Biochemist: The target is a lipid/polyisoprenoid-binding YceI-like domain-containing protein from Flavobacteriaceae.

Its sequence is: MKKVISSIIMLLIVTTTIQSQEALKNVLLDIKLPSSVLVNGTSTLHDWVSKVEKTAAKIEINNYYDIAIETLEVKIEATSIKSGKKLMDKLTYKALKAEEFPLITFIFKKGEIISENTDSINIKLKGNLTIAGITKNVAVLTTINKLGNEITLIGKHKLKMTDFGIKPPTALLGTIKTGNEITIEFNLKF

The starting design, a 63-residue minibinder, is: EPPPTNLTNKELIDYLFRYIQDNPRVSRSEIFYILRANGVSGDKAEEVRDELVLLFDLPGDDN

Here is the predicted structure of the unmutated complex.
């Protein structure tokens, strides 16, 4: 109350500016439904798609007019990645070393705006992606939309298993080989 | 009827796909036997058997 009370007295003298600045202070939002994260991959048997069933994410926005991200953390439970096929899920969890490293995380560091419209921003979200205990700094091409009070992050990110020290698993005497490249599609609502 | 022998890995997996499709009640022990008959080591035969169980969603013997 001490410094805040002094600031409030000063801002009461400048009423309209005070209200505008308080409306622009940081807003912390949790991920909400509906949100989705899809994992797309290949194999010699068929292409596969898995849905992430447990995603936790928090975003902190500063300067509401310009949609400036202060913090963003995304956490995915590795064993919550489900394809609807038991063998594919086993191969996924083996590839991720899910028993040893149960969480996949993305920690935002910096944004680089590519283009900007009235209610949307195309941006590179640079941050640390940790998969199977290996951390890499990555740039994730993302569209941020603001619709009313809702913030949505939509995009695709392509990665290679070998970039995270993961050998693409094989099965059935090597007759099934998983492709090294994975595409993550996300639609996160806050 | 005895299983085929001396199949390559691809031929063996192709055979097992057809066999399981034609015999959806095949036991896990029979799959293991077919794998062993074609020279797959015991440890690898267990692994491949379990992969086929997951792939075809076969009922468990002991689970």
């Amino acid at each position: 109350m001490k410094k805040v009370i002094s600031s409030i007295i000063m801002l009461l003298i400048v009423t309209t500016t005070i209200q505008s600045q308080e409306a622009l202070k940081n807003v912390l939002l949790d991920i909400k439904l509906p949100s989705s994260v899809l994992v797309n991959g290949t194999s010699t048997l068929h292409d596969w798609v898995s849905k992430v069933e447990k995603t936790a994410a928090k975003i902190e926005i500063n300067n509401y007019y310009d949609i400036a991200i202060e913090t963003l953390e995304v956490k995915i439970e590795a064993t919550s990645i489900k394809s609807g096929k038991k063998l594919m899920d086993k191969l996924t969890y083996k590839a991720l070393k899910a028993e040893e490293f149960p969480l996949i995380t993305f920690i935002f560091k910096k944004g680089e705006i590519i283009s900007e419209n009235t209610d949307s921003i195309n941006i590179k979200l640079k941050g640390n992606l940790t998969i199977a205990g290996i951390t890499k700094n990555v740039a994730v091409l993302t569209t941020i939309n603001k619709l009313g009070n809702e913030i949505t992050l939509i995009g695709k990110h392509k990665l290679k298993m070998t970039d995270f020290g993961i050998k693409p698993p094989t099965a059935l005497l090597g007759t099934i080989k998983t492709g090294n490249e994975i595409t993550i599609e996300f639609n996160l609502k806050f | 009827e005895p299983p085929p022998t001396n199949l390559t890995n691809k031929e063996l997996i192709d055979y097992l796909f057809r066999y399981i499709q034609d015999n959806p009640r095949v036991s896990r022990s029979e799959i293991f036997y077919i794998l062993r008959a074609n020279g797959v080591s015991g440890d690898k035969a267990e692994e491949v058997r379990d992969e086929l169980v997951l792939l075809f969603d076969l009922p468990g013997d002991d689970n």

What does the site look like?

Structural biologist: The target presents Lys86, Leu87 and Lys90 on a helical surface, beside a loop carrying Thr170, Ala171, Leu172, Leu173, Thr175 and Ile176. The binder faces them mainly with its first and third helices. All structures and binding effects here are inferred by computation, not observed.

Biochemist: With I13N and L55M in the binder, would you expect stronger or weaker binding?

Structural biologist: Stronger, by prediction. Ile13, in the first helix, lies against the target's Leu172, Leu173 and Thr175. Asn13 gives up Leu173, while the binder's Asn9 gains a hydrogen bond to that residue's backbone. In the third helix, Met55 keeps Leu55's contact with target Leu87 and also reaches Leu172. Its longer, flexible side chain may help bridge helix and loop, though neither replacement can be credited alone. This mutant becomes the working design.

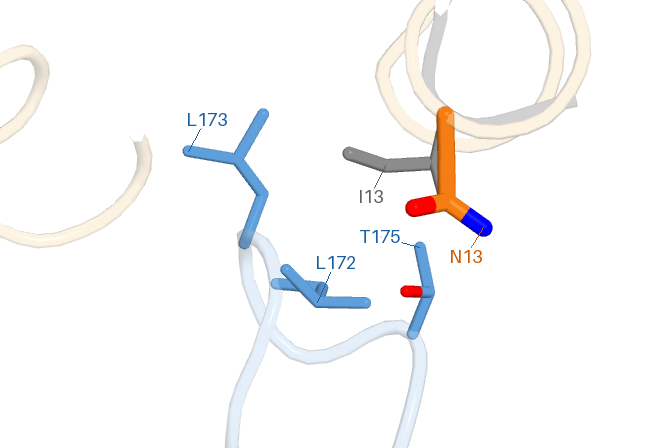
I13N is shown near target Leu172, Leu173 and Thr175, with the old side chain gray, the new one orange and target residues blue. Here and below, any dashes link polar atoms that lie close in one sampled model; only those that persist from model to model count as bonds in the text.

Biochemist: Will the target be bound less tightly after V48Y and E51L?

Structural biologist: Yes, far less tightly, the prediction says. Both sit in the third helix. Val48 touches target Leu172 and Leu173, while Glu51 rests against Leu87 and Ala171 and hydrogen-bonds to the Leu172 backbone. Leucine's side chain cannot make that bond, and tyrosine may crowd the loop, but the mutant has no reliable placement to confirm either idea. Neither is kept.

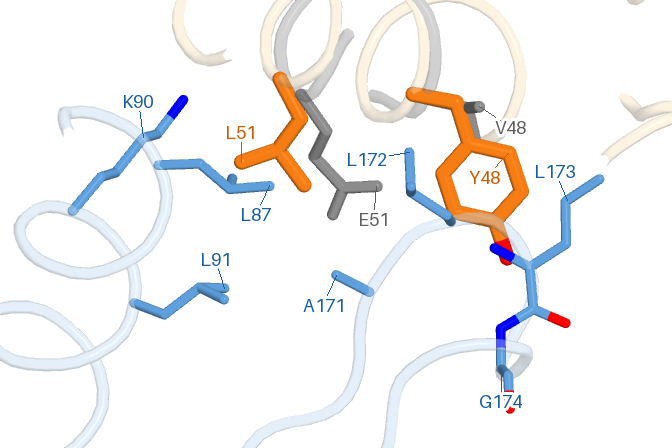
E51L and V48Y are overlaid on the working design's pose, near target Leu87, Ala171, Leu172 and Leu173.

Biochemist: How would L52I and L54V change engagement with the target?

Structural biologist: They are expected to weaken it greatly, so both leucines stay. In the binder's third helix, Leu52 meets target Leu172, and Leu54 lies against Lys86, Leu87 and Lys90. The mutant's binding position is uncertain. Both new residues remain hydrophobic but branch close to the backbone, which may suit the helix and its packing less well.

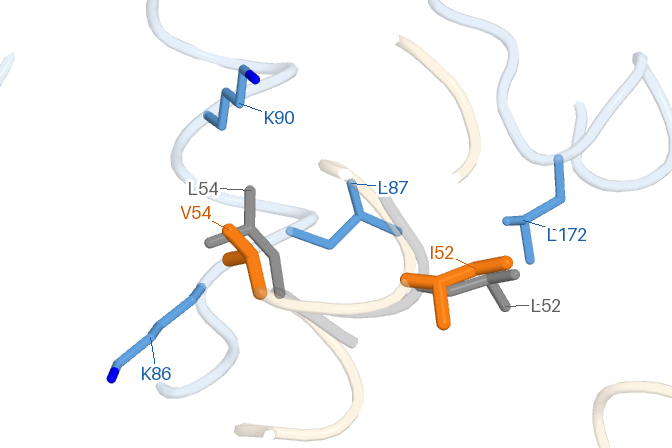
L54V and L52I are overlaid on the working design's pose, near target Lys86, Leu87, Lys90 and Leu172.

Biochemist: Is the mutant with E51I and L52I predicted to strengthen or weaken binding?

Structural biologist: To weaken it sharply, and it is set aside. No dependable complex emerges. Ile51 cannot reproduce glutamate's hydrogen bond to target Leu172, and Ile52 reshapes a side chain touching that same leucine. Either could be responsible.

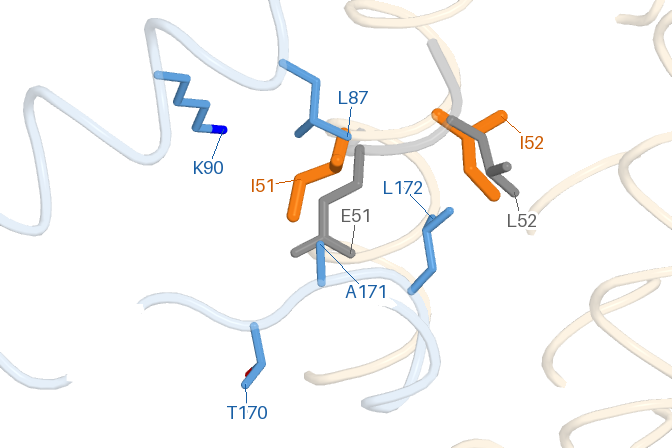
E51I and L52I are overlaid on the working design's pose, near target Leu87, Ala171 and Leu172.

Biochemist: Does E51F alone improve complementarity at the interface?

Structural biologist: No, predicted binding becomes far worse, with no convincing fit. Here the loss belongs to binder position 51 alone. Phenylalanine offers hydrophobic surface to target Leu87 and Ala171, but that apparently cannot substitute for a carboxylate accepting a hydrogen bond from the loop backbone. Glu51 stays.

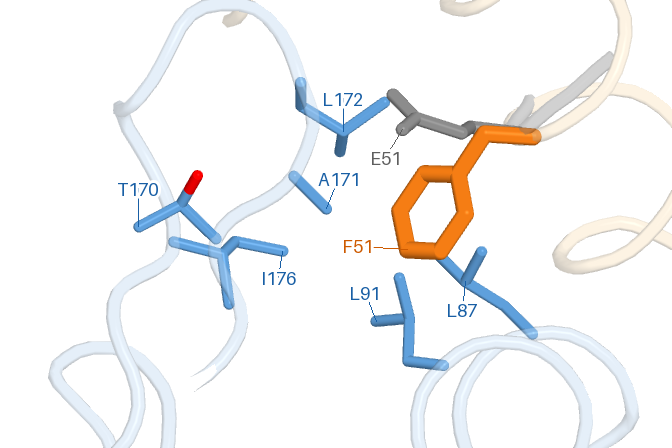
E51F is overlaid on the working design's pose, near target Leu87, Ala171, Leu172 and Ile176.

Biochemist: Should I expect N13S and K44F to leave binding intact, or change it?

Structural biologist: Expect a change for the worse. Ser13 hydrogen-bonds to target Thr175 but loses Asn13's contact with Leu172. Phe44, in the third helix, touches target Leu173 as Lys44 does. Elsewhere, the binder's Asn9 loses its backbone hydrogen bond and Val48 slips off Leu172. The new bond seems not to repay a looser hold on the loop, and the pair is dropped.

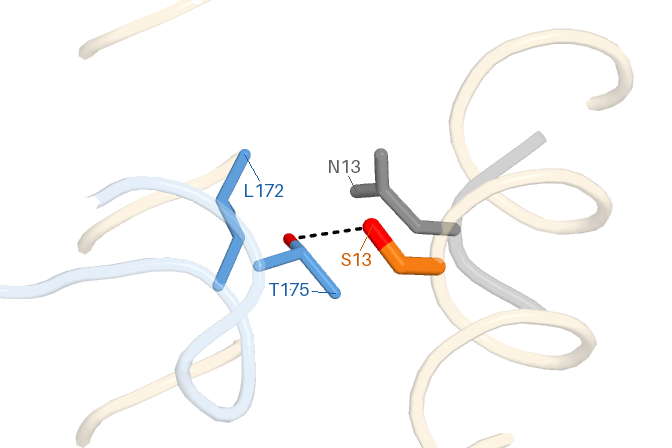
N13S is shown with target Leu172 and Thr175.

Biochemist: If V48Y were paired with E51V, would you call the result a stronger or weaker binder?

Structural biologist: Much weaker, as modelled, and it is not carried forward. Its placement is unresolved. Valine is short and cannot supply Glu51's bond to target Leu172, while Tyr48 may again be too bulky beside Leu172 and Leu173.

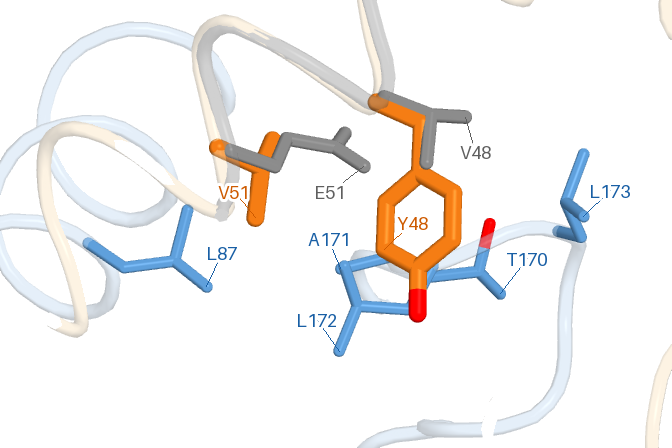
V48Y and E51V are overlaid on the working design's pose, near target Leu87, Ala171, Leu172 and Leu173.

Biochemist: Will the target be held less tightly after N13S and E51Y?

Structural biologist: Yes, the predicted hold is far weaker, with no trustworthy arrangement. Serine shortens a side chain facing target Leu172 and Thr175. Tyrosine can form hydrogen bonds, but its hydroxyl sits beyond a rigid ring, probably out of position to take over Glu51's bond. The working design stands.

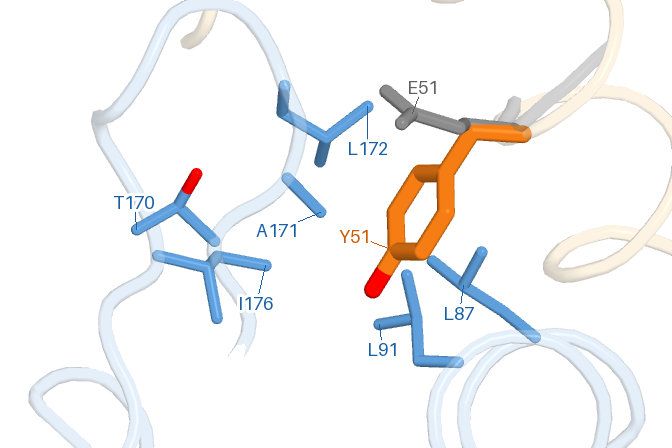
E51Y is overlaid on the working design's pose, near target Leu87, Ala171, Leu172 and Ile176.

Biochemist: How would N13T and E51V alter the binder's engagement?

Structural biologist: Computed engagement falls steeply, so neither is retained. Without a well-defined complex, I cannot say whether Thr13 keeps the contacts with target Leu172 and Thr175. Losing Glu51's bond to the loop could be enough to explain the result.

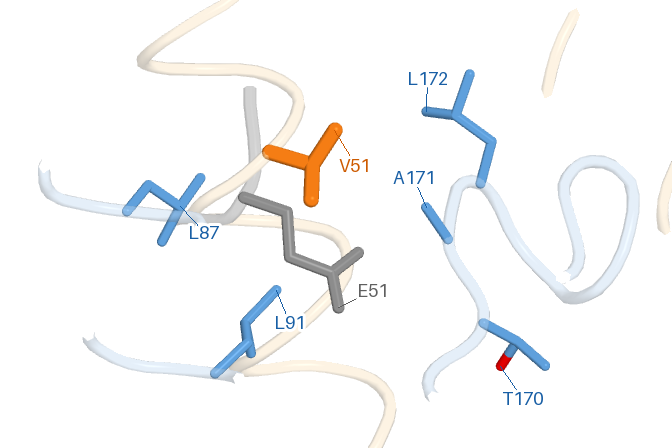
E51V is shown with target Leu87, Thr170, Ala171 and Leu172.

Biochemist: Are E51Y and L52R together predicted to strengthen or weaken binding?

Structural biologist: To weaken it severely, and both are discarded. The binder cannot be placed with confidence. Besides removing Glu51's carboxylate, this mutant puts a charge where Leu52 gives target Leu172 a nonpolar neighbour, so it may disturb contacts with both that residue's backbone and its side chain.

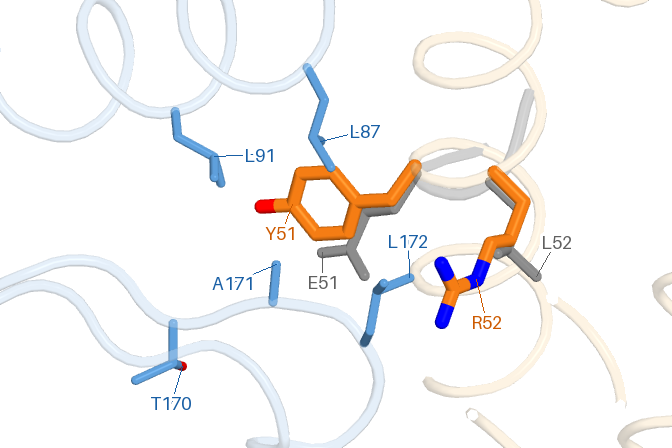
E51Y and L52R are overlaid on the working design's pose, near target Leu87, Ala171 and Leu172.

Biochemist: Does L54S improve the fit to the target?

Structural biologist: No, modelled binding is far worse, and no clear binding mode remains. Leu54 lies against target Leu87, Lys86 and Lys90, and lysines have long hydrocarbon stems despite their charged tips. A small, polar serine probably cannot cover that surface. Leu54 is kept.

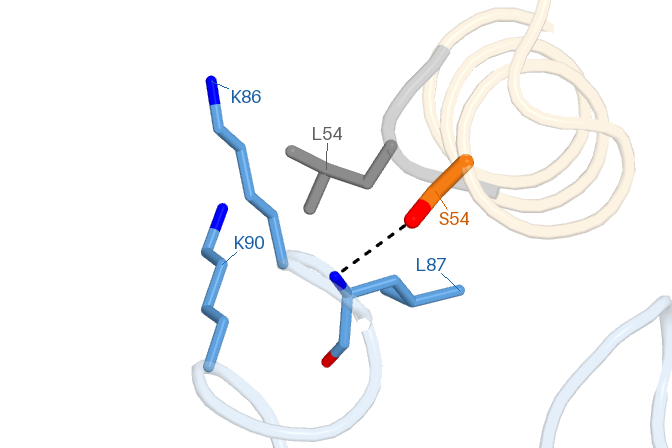
L54S is shown with target Lys86, Leu87 and Lys90.

Biochemist: Should I expect binding to stay intact with F17N and L54I, or to change?

Structural biologist: It is predicted to worsen. Phe17, in the first helix, touches target Leu172, whereas Asn17 makes no lasting contact. Ile54 still meets target Lys86, Leu87 and Lys90. The binder also loses Asn9's bond and Lys44's contact with Leu173, along with Val48's contact with Leu172. That suggests trouble at the target loop, though the replacements are not separated. Neither goes forward.

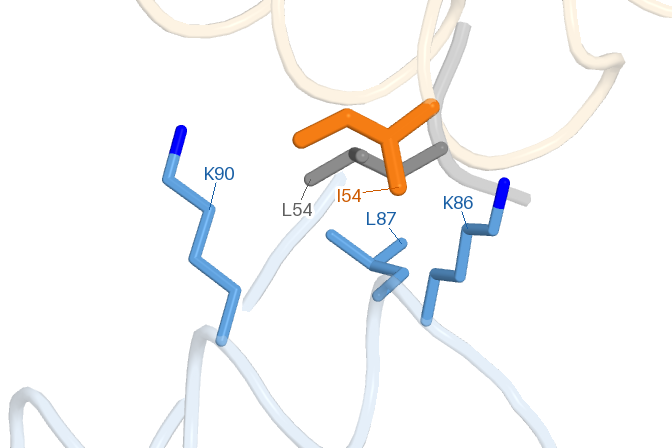
L54I is shown with target Lys86, Leu87 and Lys90.

Biochemist: If E51K were made, would the binder be stronger or weaker?

Structural biologist: Far weaker in the prediction, with no settled position on the target. Lysine is long and polar too, but it reverses the charge and cannot accept a hydrogen bond from the target's Leu172 backbone. Polarity alone seems insufficient, and Glu51 remains.

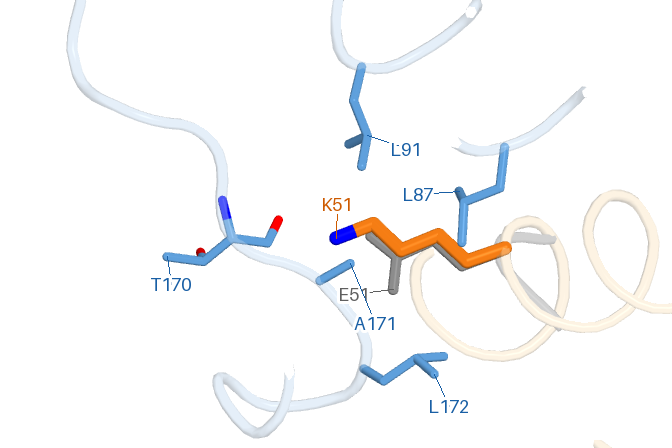
E51K is overlaid on the working design's pose, near target Leu87, Ala171 and Leu172.

Biochemist: Will binding be less tight after L12P and D57S?

Structural biologist: Yes, it is computed to be much less tight, and the complex is poorly defined. Leu12 only grazes target Leu173, but proline there could disrupt the binder's first helix. Asp57, in a binder loop, forms a salt bridge with target Lys86 that serine cannot make. The cause could be folding, charge or both, and the mutant is dropped.

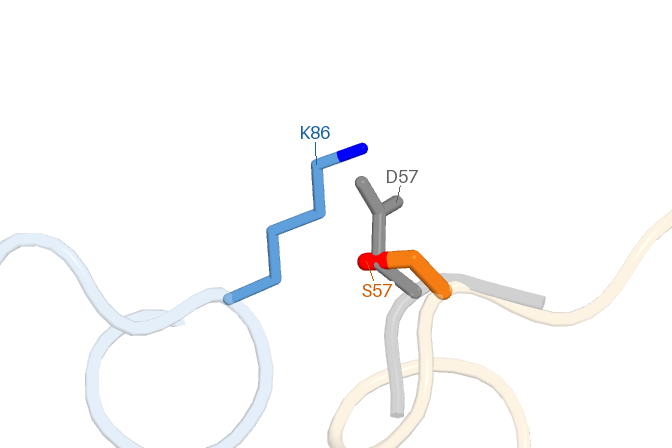
D57S is overlaid on the working design's pose, near target Lys86.

Biochemist: How would V48T change engagement with the target?

Structural biologist: It is predicted to strengthen it. Threonine has nearly valine's shape and keeps the contacts with target Leu172 and Leu173, while the binder's Asn13 gains a hydrogen bond to the Leu172 backbone. The new hydroxyl shows no bond of its own to the target, so the benefit may come from a subtle reseating of the loop. Thr48 joins Asn13 and Met55 in the working design.

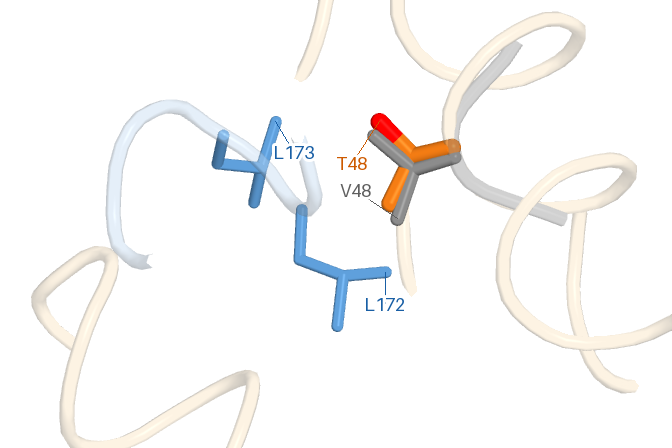
V48T is shown with target Leu172 and Leu173.

Biochemist: Is the mutant with N9Y and L12R predicted to bind more strongly or more weakly?

Structural biologist: Far more weakly. Asn9, in the first helix, rests against target Leu173 and bonds to its backbone, but Tyr9 has no consistent contact. Arg12 merely brushes target Leu172 and Leu173, and the binder's Asn13 loses both its bond and its packing with Leu172. Compact asparagine may help hold the loop in place, although arginine could share the blame. Neither is kept.

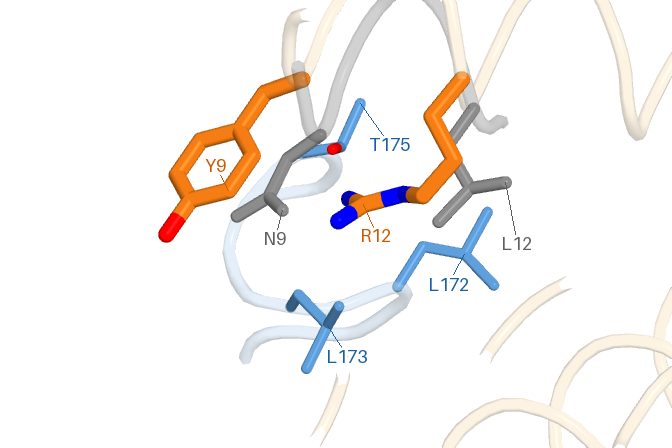
N9Y and L12R are shown with target Leu172, Leu173 and Thr175.

Biochemist: Do N6G and N13I improve complementarity?

Structural biologist: Yes, predicted binding improves, and both enter the working design. Position 13 returns to isoleucine, trading Asn13's hydrogen bonds with target Leu172 and Thr175 for packing across Leu172, Leu173 and Thr175. Broader nonpolar coverage may be worth more here, and the earlier gain with Asn13 came alongside Met55. Position 6, in a binder loop, has no persistent target contact before or after, so contacts cannot explain any contribution from glycine.

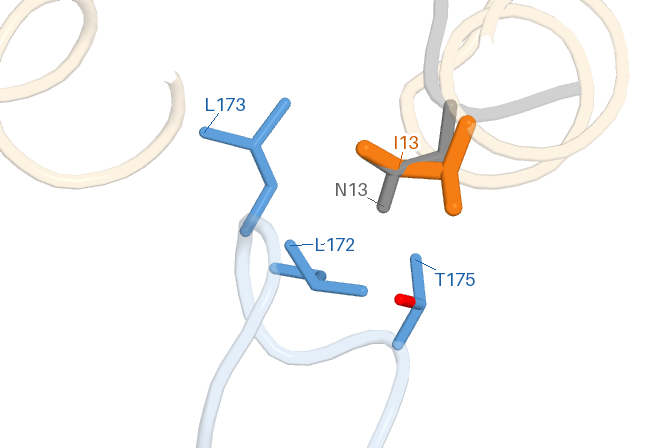
N13I is shown with target Leu172, Leu173 and Thr175.

Biochemist: Which design is best overall?

Structural biologist: This working design, which is predicted to bind far better than the start and differs from it by N6G, V48T and L55M.

Its sequence is: EPPPTGLTNKELIDYLFRYIQDNPRVSRSEIFYILRANGVSGDKAEETRDELVLMFDLPGDDN

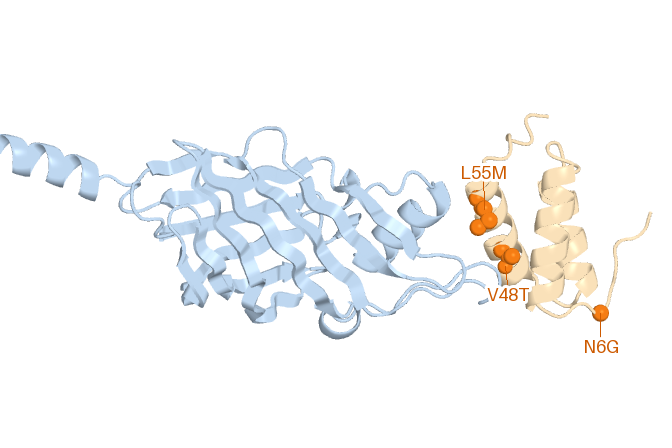
The whole final complex shows the target in pale blue and the binder in pale orange, with N6G, V48T and L55M marked as orange spheres.

Biochemist: What does this target want from a binder?

Structural biologist: The predictions favor nonpolar packing around the target's Leu87, Leu172 and Leu173, combined with hydrogen bonds to its loop backbone. Single replacements give the clearest support for three binder residues: Glu51 as an acceptor for the Leu172 backbone, Leu54 as hydrophobic cover for the helical surface, and compact Thr48 beside the loop.

The best model also has Asn9 bonding to target Leu173, hydrophobic Ile13, Phe17 and Leu52 around Leu172, Met55 spanning Leu87 and Leu172, and Asp57 pairing with Lys86. These binder positions change only in pairs, so their individual importance is less certain.

The predictions argue against hydrophobic, aromatic or positive side chains at binder position 51, and against serine at 54. More tentatively, they disfavor bulky rings at 9 and 48, isoleucine or arginine at 52, a small polar residue at 17, and proline within the first helix.